The target was a polyketide cyclase/dehydrase from Micromonosporaceae: MLDRLSVRRTVVVYGPRAADHVWDSYVRPQRWPEWSPQIRSVDYPAETLRPHTGGVVHGPVGLRAGFRITGVDPAGPVRSWTWSVSMLGVRLVLRHTVEPVAGGTRTGLTVDGPAPLVIGYLPVARSALRRLVSRDR

The starting binder was a nanobody, numbered here sequentially along its chain: QVQLQESGGGLVQPGGSLRLSCAASGSTFRIFSMGWYRQVPGKERELVATISDDGDTVFADSARGRFTISRGNAKNTVYLQMNNLKPEDTAVYYCWSISISRGFTLTWGQGTQVTVSS

All structures and outcomes below were computed rather than measured, and may not reflect real binding.

The first mutant carried V58I and I98V. All told, it was predicted to bind far more weakly than the starting design. In CDR2, Val58 had rested against the target's Leu5, Val7, Ala115 and Ile119, while Ile98 in CDR3 had only grazed the target's Leu2, Pro116 and Leu117. The mutant could not be placed reliably on the target. An extra methyl group may have crowded position 58, or losing one may have loosened position 98.

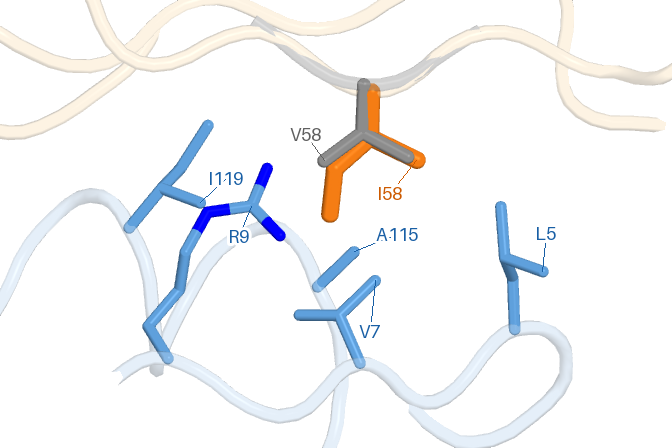
V58I overlaid on the earlier pose near target Leu5, Val7, Ala115 and Ile119, with the old side chain gray, the new one orange and target residues blue. Here and below, any dashes link polar atoms that lie close in one sampled model; the text goes by what most predictions agree on, which may be fewer bonds.

As a result of D56S, I98L, R102L and F104M, predicted affinity fell sharply. In the starting design, Asp56 of CDR2 had formed a salt bridge with target Arg9 and touched target Ile119. In CDR3, Arg102 had lain against target Val61, and Phe104 against target Leu63 and Met87. Serine lacks the charge for that bridge, but with four mutations and no dependable binding mode, none could be singled out.

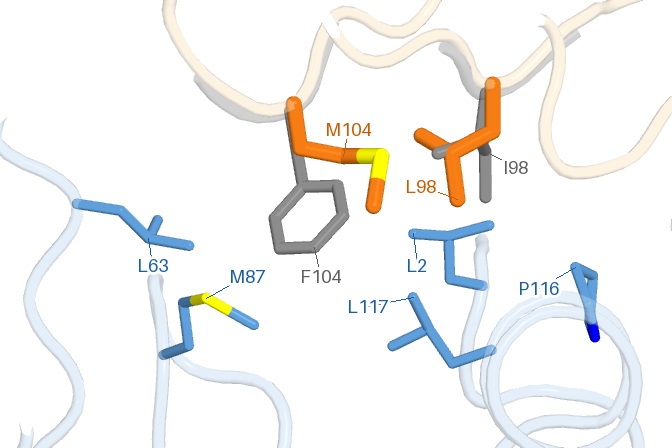
F104M and I98L overlaid on the earlier pose, with target Leu63, Met87, Pro116 and Leu117.

The D54E mutant's modelled affinity probably rose above that of the starting design, and it became the incumbent. Like the aspartate before it, Glu54 in CDR2 met target Pro123 and paired with target Arg126. What changed was its surroundings. Binder Asp56 left target Arg9 and Ile119 for Leu122 and its own salt bridge to Arg126, while binder Ser52 reached target Pro123 and binder Val58 lost target Leu5. The longer acid seemed to let the loop settle along the target helix with both carboxylates at one arginine.

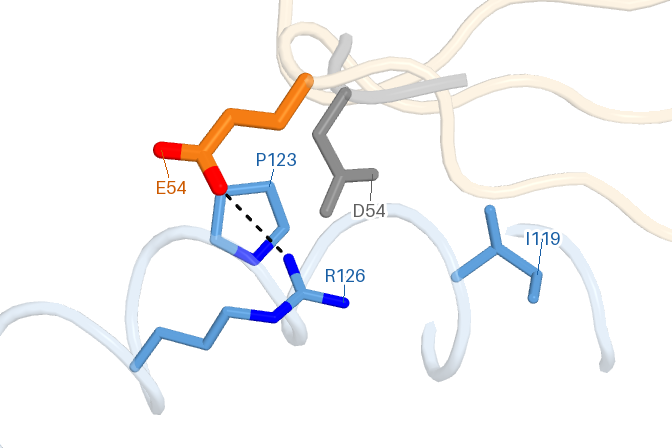
D54E beside target Ile119, Pro123 and Arg126.

All told, the mutant with E54Y and S101V was expected to bind much more weakly than the incumbent. Tyrosine removed the charge that Glu54 had offered target Arg126 and put a bulky ring in its place, and no clear pose emerged. Ser101 in CDR3 had only brushed target Val61, so position 54 was the likelier cause, though it was not isolated.

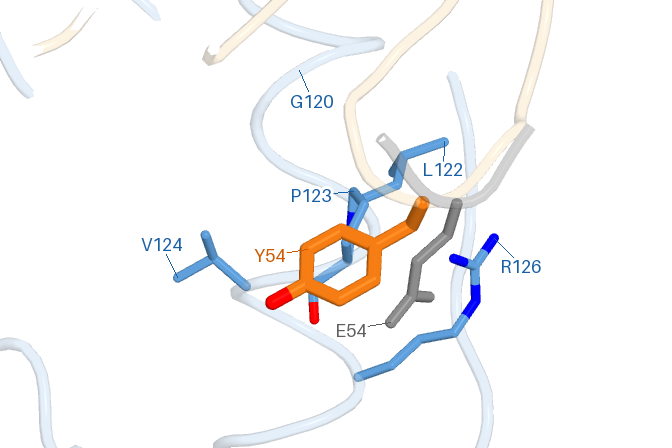
E54Y overlaid on the earlier pose, with target Leu122, Pro123 and Arg126.

With S33Y, E54S, D56W and F104Y, computed affinity decreased steeply. Ser33 in CDR1 had hydrogen-bonded to the backbone of target Pro116, a close approach that a tyrosine would struggle to copy. The mutant also lost both acidic partners of target Arg126 and added a hydroxyl where Phe104 had met target Leu63, Met87 and Leu88. Any of these could explain why it found no settled position.

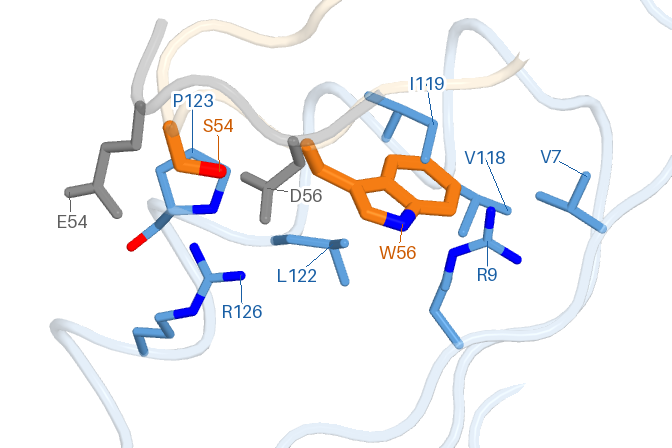
D56W and E54S overlaid on the earlier pose, with target Arg9, Leu122, Pro123 and Arg126.

The predicted affinity of the mutant combining S33A, T50V, D56P and F104R probably sank far below the incumbent's. Its placement was too uncertain to give contacts. Alanine removed the hydroxyl of Ser33, valine replaced Thr50 against target Ile119, and proline removed a bridge to target Arg126 while constraining CDR2. Arg104 brought a charge to the target's greasy Leu63, Met87 and Leu88. The share of each mutation remained unknown.

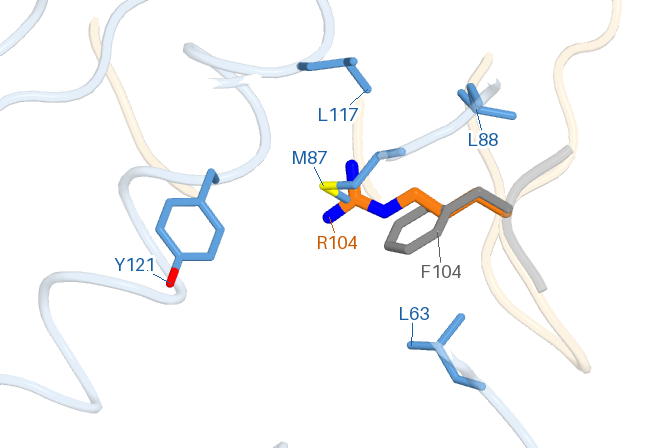
F104R overlaid on the earlier pose, with target Leu63, Met87 and Leu88.

Overall, the V58A and F104I mutant was predicted to bind more strongly, and both mutations were carried forward. Ala58 kept the contact with target Ile119 but gave up target Val7, and nearby Thr50 gained target Ala115. Ile104 met the same target Leu63, Met87 and Leu88 as phenylalanine had, so that patch did not appear to need a ring. A smaller residue at 58 may have let CDR2 sit closer, which would fit the earlier result with Ile58, but either mutation could have supplied the gain.

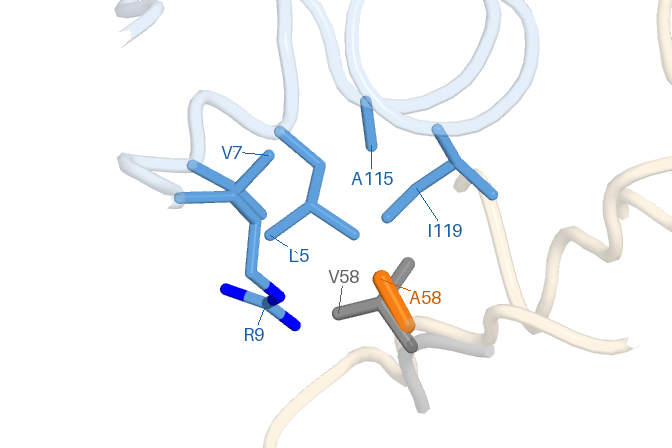
V58A among target Leu5, Val7, Ala115 and Ile119.

As a result of E54R and F59L, expected affinity dropped a long way. Phe59 in CDR2 had made only glancing contact with target Leu5, whereas Glu54 had been paired with target Arg126. The mutant had no trustworthy pose, but reversing the charge would set one arginine against another, making repulsion the most plausible reading.

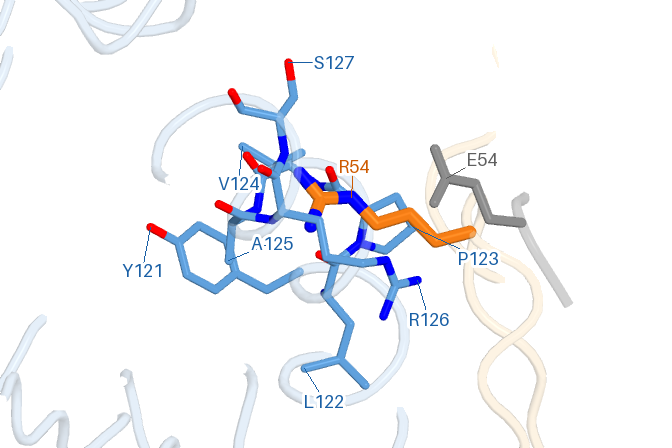
E54R overlaid on the earlier pose, with target Pro123, Arg126 and Ser127.

The F32I mutant's modelled affinity probably fell below the incumbent's. In CDR1, the ring of Phe32 had spanned target Leu117, Gly120 and Tyr121. Ile32 scarcely reached Gly120, and a new contact between binder Ile98 and target Leu117 did not compensate. Glycine leaves a shallow hollow on a helix, and isoleucine, which branches close to its own backbone, seemed poorly shaped to fill it.

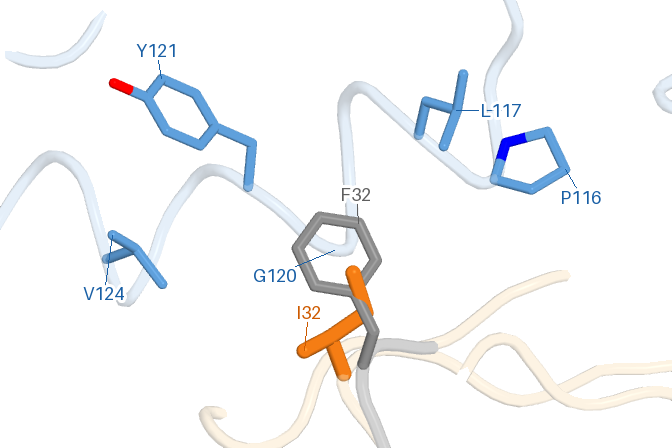
F32I facing target Leu117, Gly120 and Tyr121.

All told, the D53Y mutant was predicted to bind about as well as the incumbent, and it was not kept. Asp53 in CDR2 had only skimmed target Pro123, while Tyr53 lay against it. Aromatic rings often pair well with proline, but this added contact brought no evident benefit.

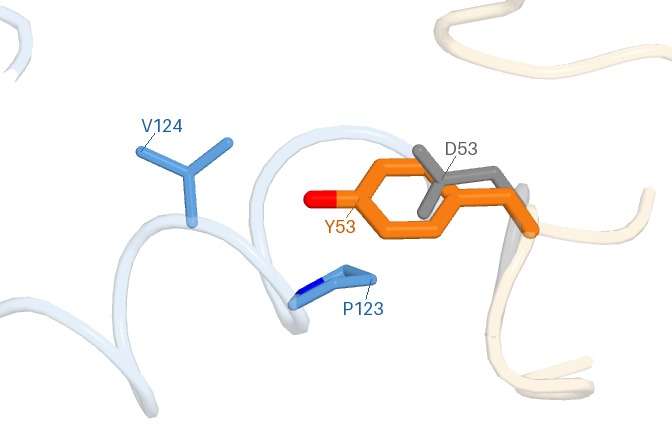
D53Y beside target Pro123 and Val124.

After F59M, computed affinity held, and the incumbent stayed. Methionine, like phenylalanine, made only marginal contact with target Leu5, so exchanging one nonpolar side chain for another at this edge of CDR2 apparently mattered little.

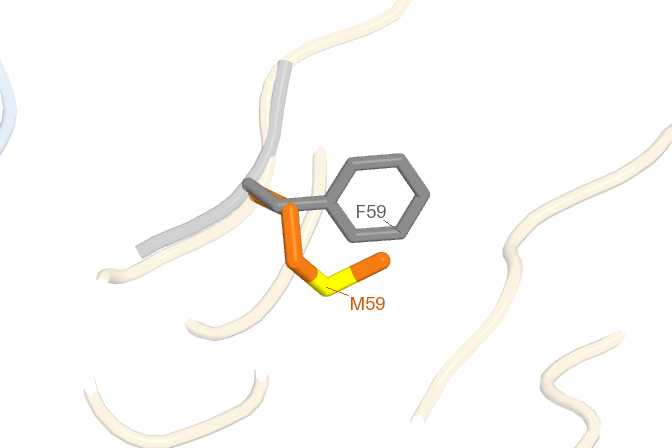
F59M, with no target residue near enough to be drawn.

The I98T mutant's predicted affinity probably sank far below the incumbent's. By this stage Ile98 was nestled against target Leu88 and Pro116. Thr98 lost both and merely grazed target Leu117, and binder Phe32 also lost its hold on Leu117. A smaller, polar side chain presumably left this hydrophobic area underfilled, with effects that spread from CDR3 to CDR1.

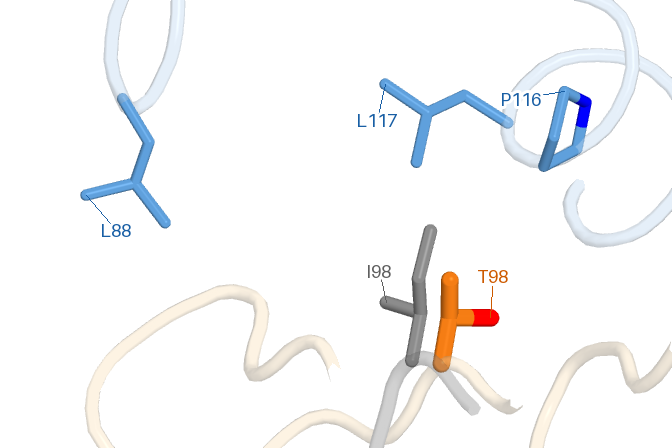
I98T near target Leu88, Pro116 and Leu117.

Taken together, D53T, I98L, S101A and L106F gave a mutant predicted to bind more strongly, and it became the incumbent. Leu98 sat against target Pro116 and Leu117, in place of Leu88 and Pro116. Farther along CDR3, Leu106 had reached only target Leu2, whereas Phe106 covered target Met1, Leu2 and Pro116. Thr53 stayed at the fringe by target Pro123, as did Ala101 by target Pro60 and Val61. The contacts pointed to fuller nonpolar packing around Pro116, although no mutation was isolated. I98L had also been in the second mutant, whose outcome therefore said little about leucine itself.

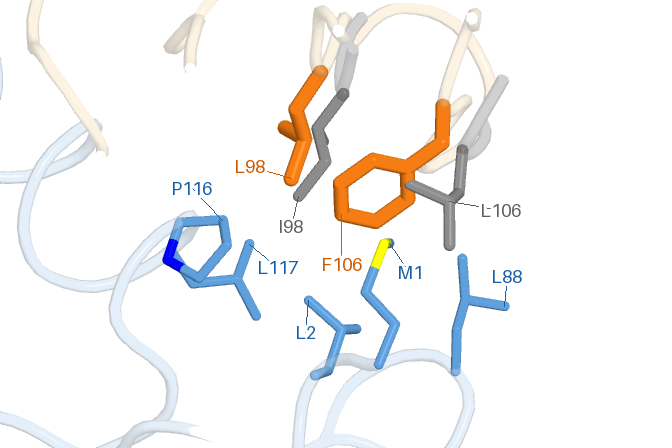
I98L and L106F with target Met1, Leu2, Pro116 and Leu117.

With A101Y, expected affinity was essentially unchanged, so Ala101 remained. Alanine had lightly touched target Pro60 and Val61, and tyrosine made firmer contact with Val61. As at position 53, a ring at the rim of the interface seemed to add little.

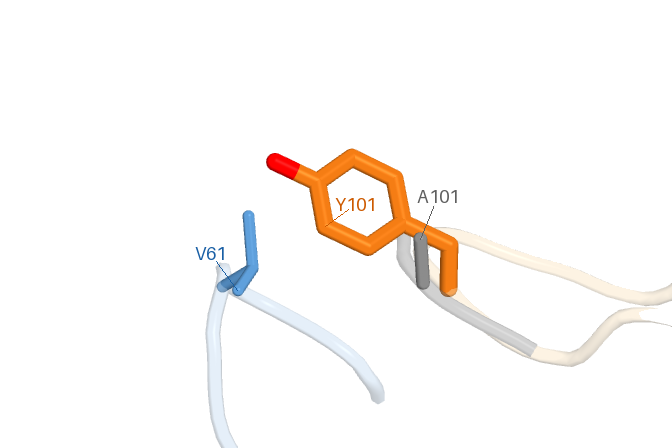
A101Y beside target Val61.

The modelled affinity of the E54D and L98R mutant probably fell far below the incumbent's. No reliable complex was obtained. E54D undid the earlier favorable lengthening near target Arg126, and L98R put a charge where leucine had met target Pro116 and Leu117. Since the starting design had docked with Asp54, the cost of burying an arginine was the stronger suspect.

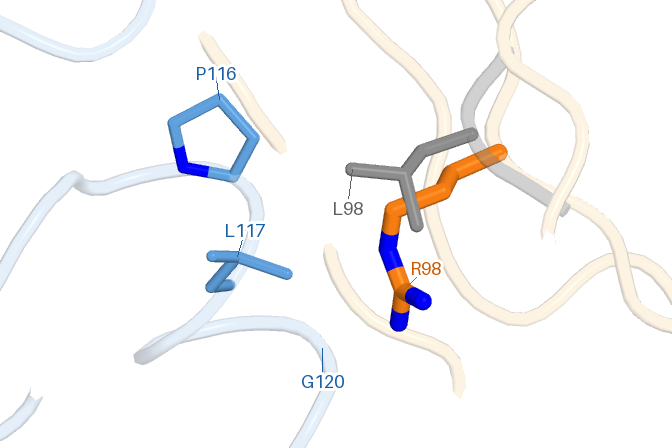
L98R overlaid on the earlier pose, with target Pro116, Leu117 and Gly120.

All told, the mutant with F32L, F59I, R102H and I104E was predicted to bind much like the incumbent, and it was not adopted. Leu32 lost target Leu117 and Tyr121 but, unlike Ile32, still rested on Gly120. Ile59 lost the faint contact with target Leu5, and His102 remained marginal near target Val61. Glu104 gave up isoleucine's contacts with target Met87 and Leu117, while binder Thr105 picked up target Leu88. With so much packing lost, the contacts did not readily explain the level result.

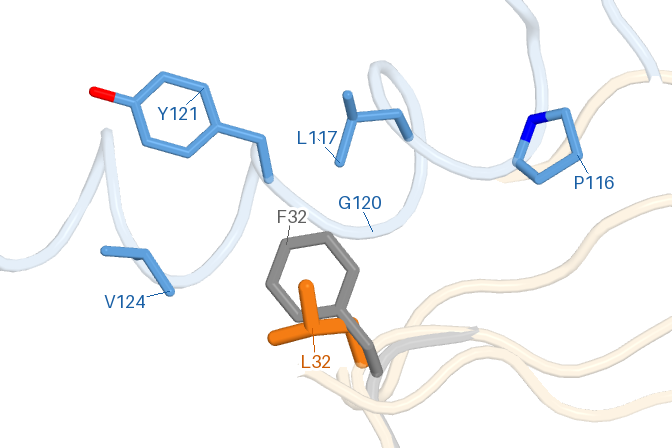
F32L facing target Leu117, Gly120 and Tyr121.

As a result of T50R, S52G, I100Y and F106Y, predicted affinity decreased greatly. Thr50 and Ser52 had both lain against target Ile119, with Ser52 also on Pro123, so arginine may have crowded that spot while glycine loosened it. Tyr106 added a hydroxyl to the ring that had covered target Met1, Leu2 and Pro116, and Ile100 had hardly reached target Leu63. The mutant's position was unresolved, and the causes could not be separated.

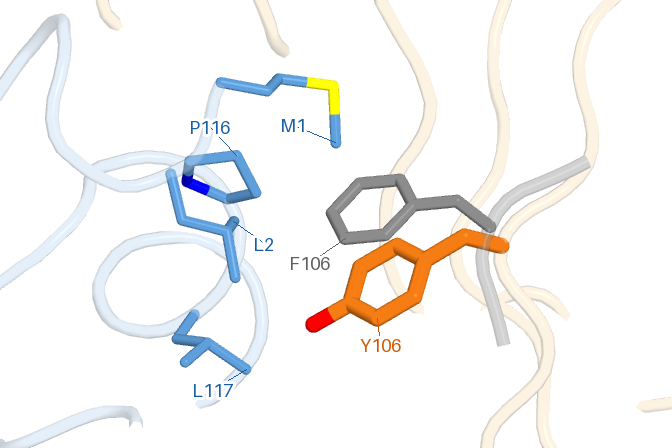
F106Y overlaid on the earlier pose, with target Met1, Leu2 and Pro116.

The computed affinity of the mutant with S33W, S52E, W96V and G103V probably sank far below the incumbent's. It lacked a credible pose. Larger residues replaced the serines next to target Pro116, Ile119 and Pro123, while CDR3 lost the broad Trp96 ring that had leaned on Pro116. Gly103 had only brushed target Leu63 and Leu88, though valine could have restricted the loop. A poorer fit to the helix was plausible, but no single mutation could be blamed.

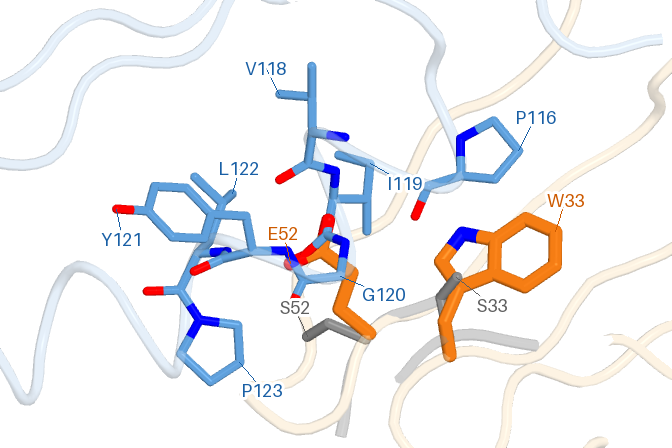
S52E and S33W overlaid on the earlier pose, with target Pro116, Ile119 and Pro123.

The best design overall carried D53T, D54E, V58A, I98L, S101A, F104I and L106F, and was predicted to bind far more strongly than the start, with a well-defined interface: QVQLQESGGGLVQPGGSLRLSCAASGSTFRIFSMGWYRQVPGKERELVATISTEGDTAFADSARGRFTISRGNAKNTVYLQMNNLKPEDTAVYYCWSLSIARGITFTWGQGTQVTVSS

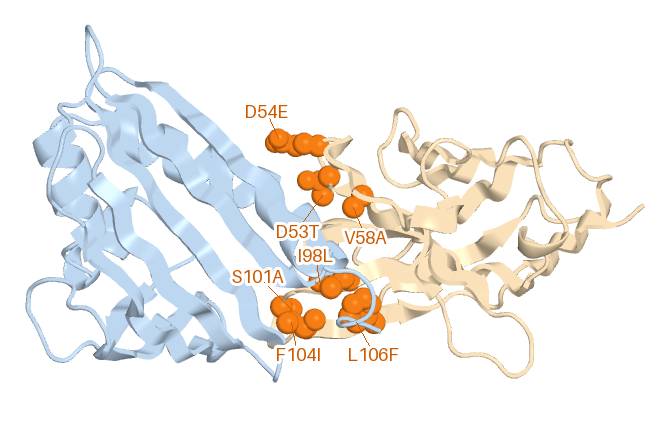
The final complex, with the target pale blue, the binder pale orange and side chains that differ from the start as orange spheres.

The predictions favored a binder that fitted closely around the target's helical stretch from Ala115 to Arg126. At the Pro116 end, they favored sizeable nonpolar side chains in the binder's Trp96, Leu98 and Phe106, with Phe32 over target Gly120 and a small Ser33 bonding to the Pro116 backbone. Around target Ile119, they favored compact residues in Thr50, Ser52 and Ala58. At target Arg126, they favored the acidic pair Glu54 and Asp56, with glutamate preferred to aspartate at 54. Further support came from binder Thr57, hydrogen-bonded through its backbone to target Arg9, and from the framework, with Tyr37 and Trp108 on target Met1, Glu44 paired with target Arg4, and Leu47 on target Leu5 and Pro116. None of these supporting residues was varied.

Binder positions 53, 59 and 101 were tolerant, and even Ile104, which lay on target Met87 and Leu117, could be replaced in one combination without predicted loss. The clearest things to avoid were a small polar residue at 98 and isoleucine at 32. Less certainly, because the mutations came in groups, the predictions also disfavored a charge at 98, loss of the acids facing target Arg126, and added bulk at 33, 50, 52 or 58.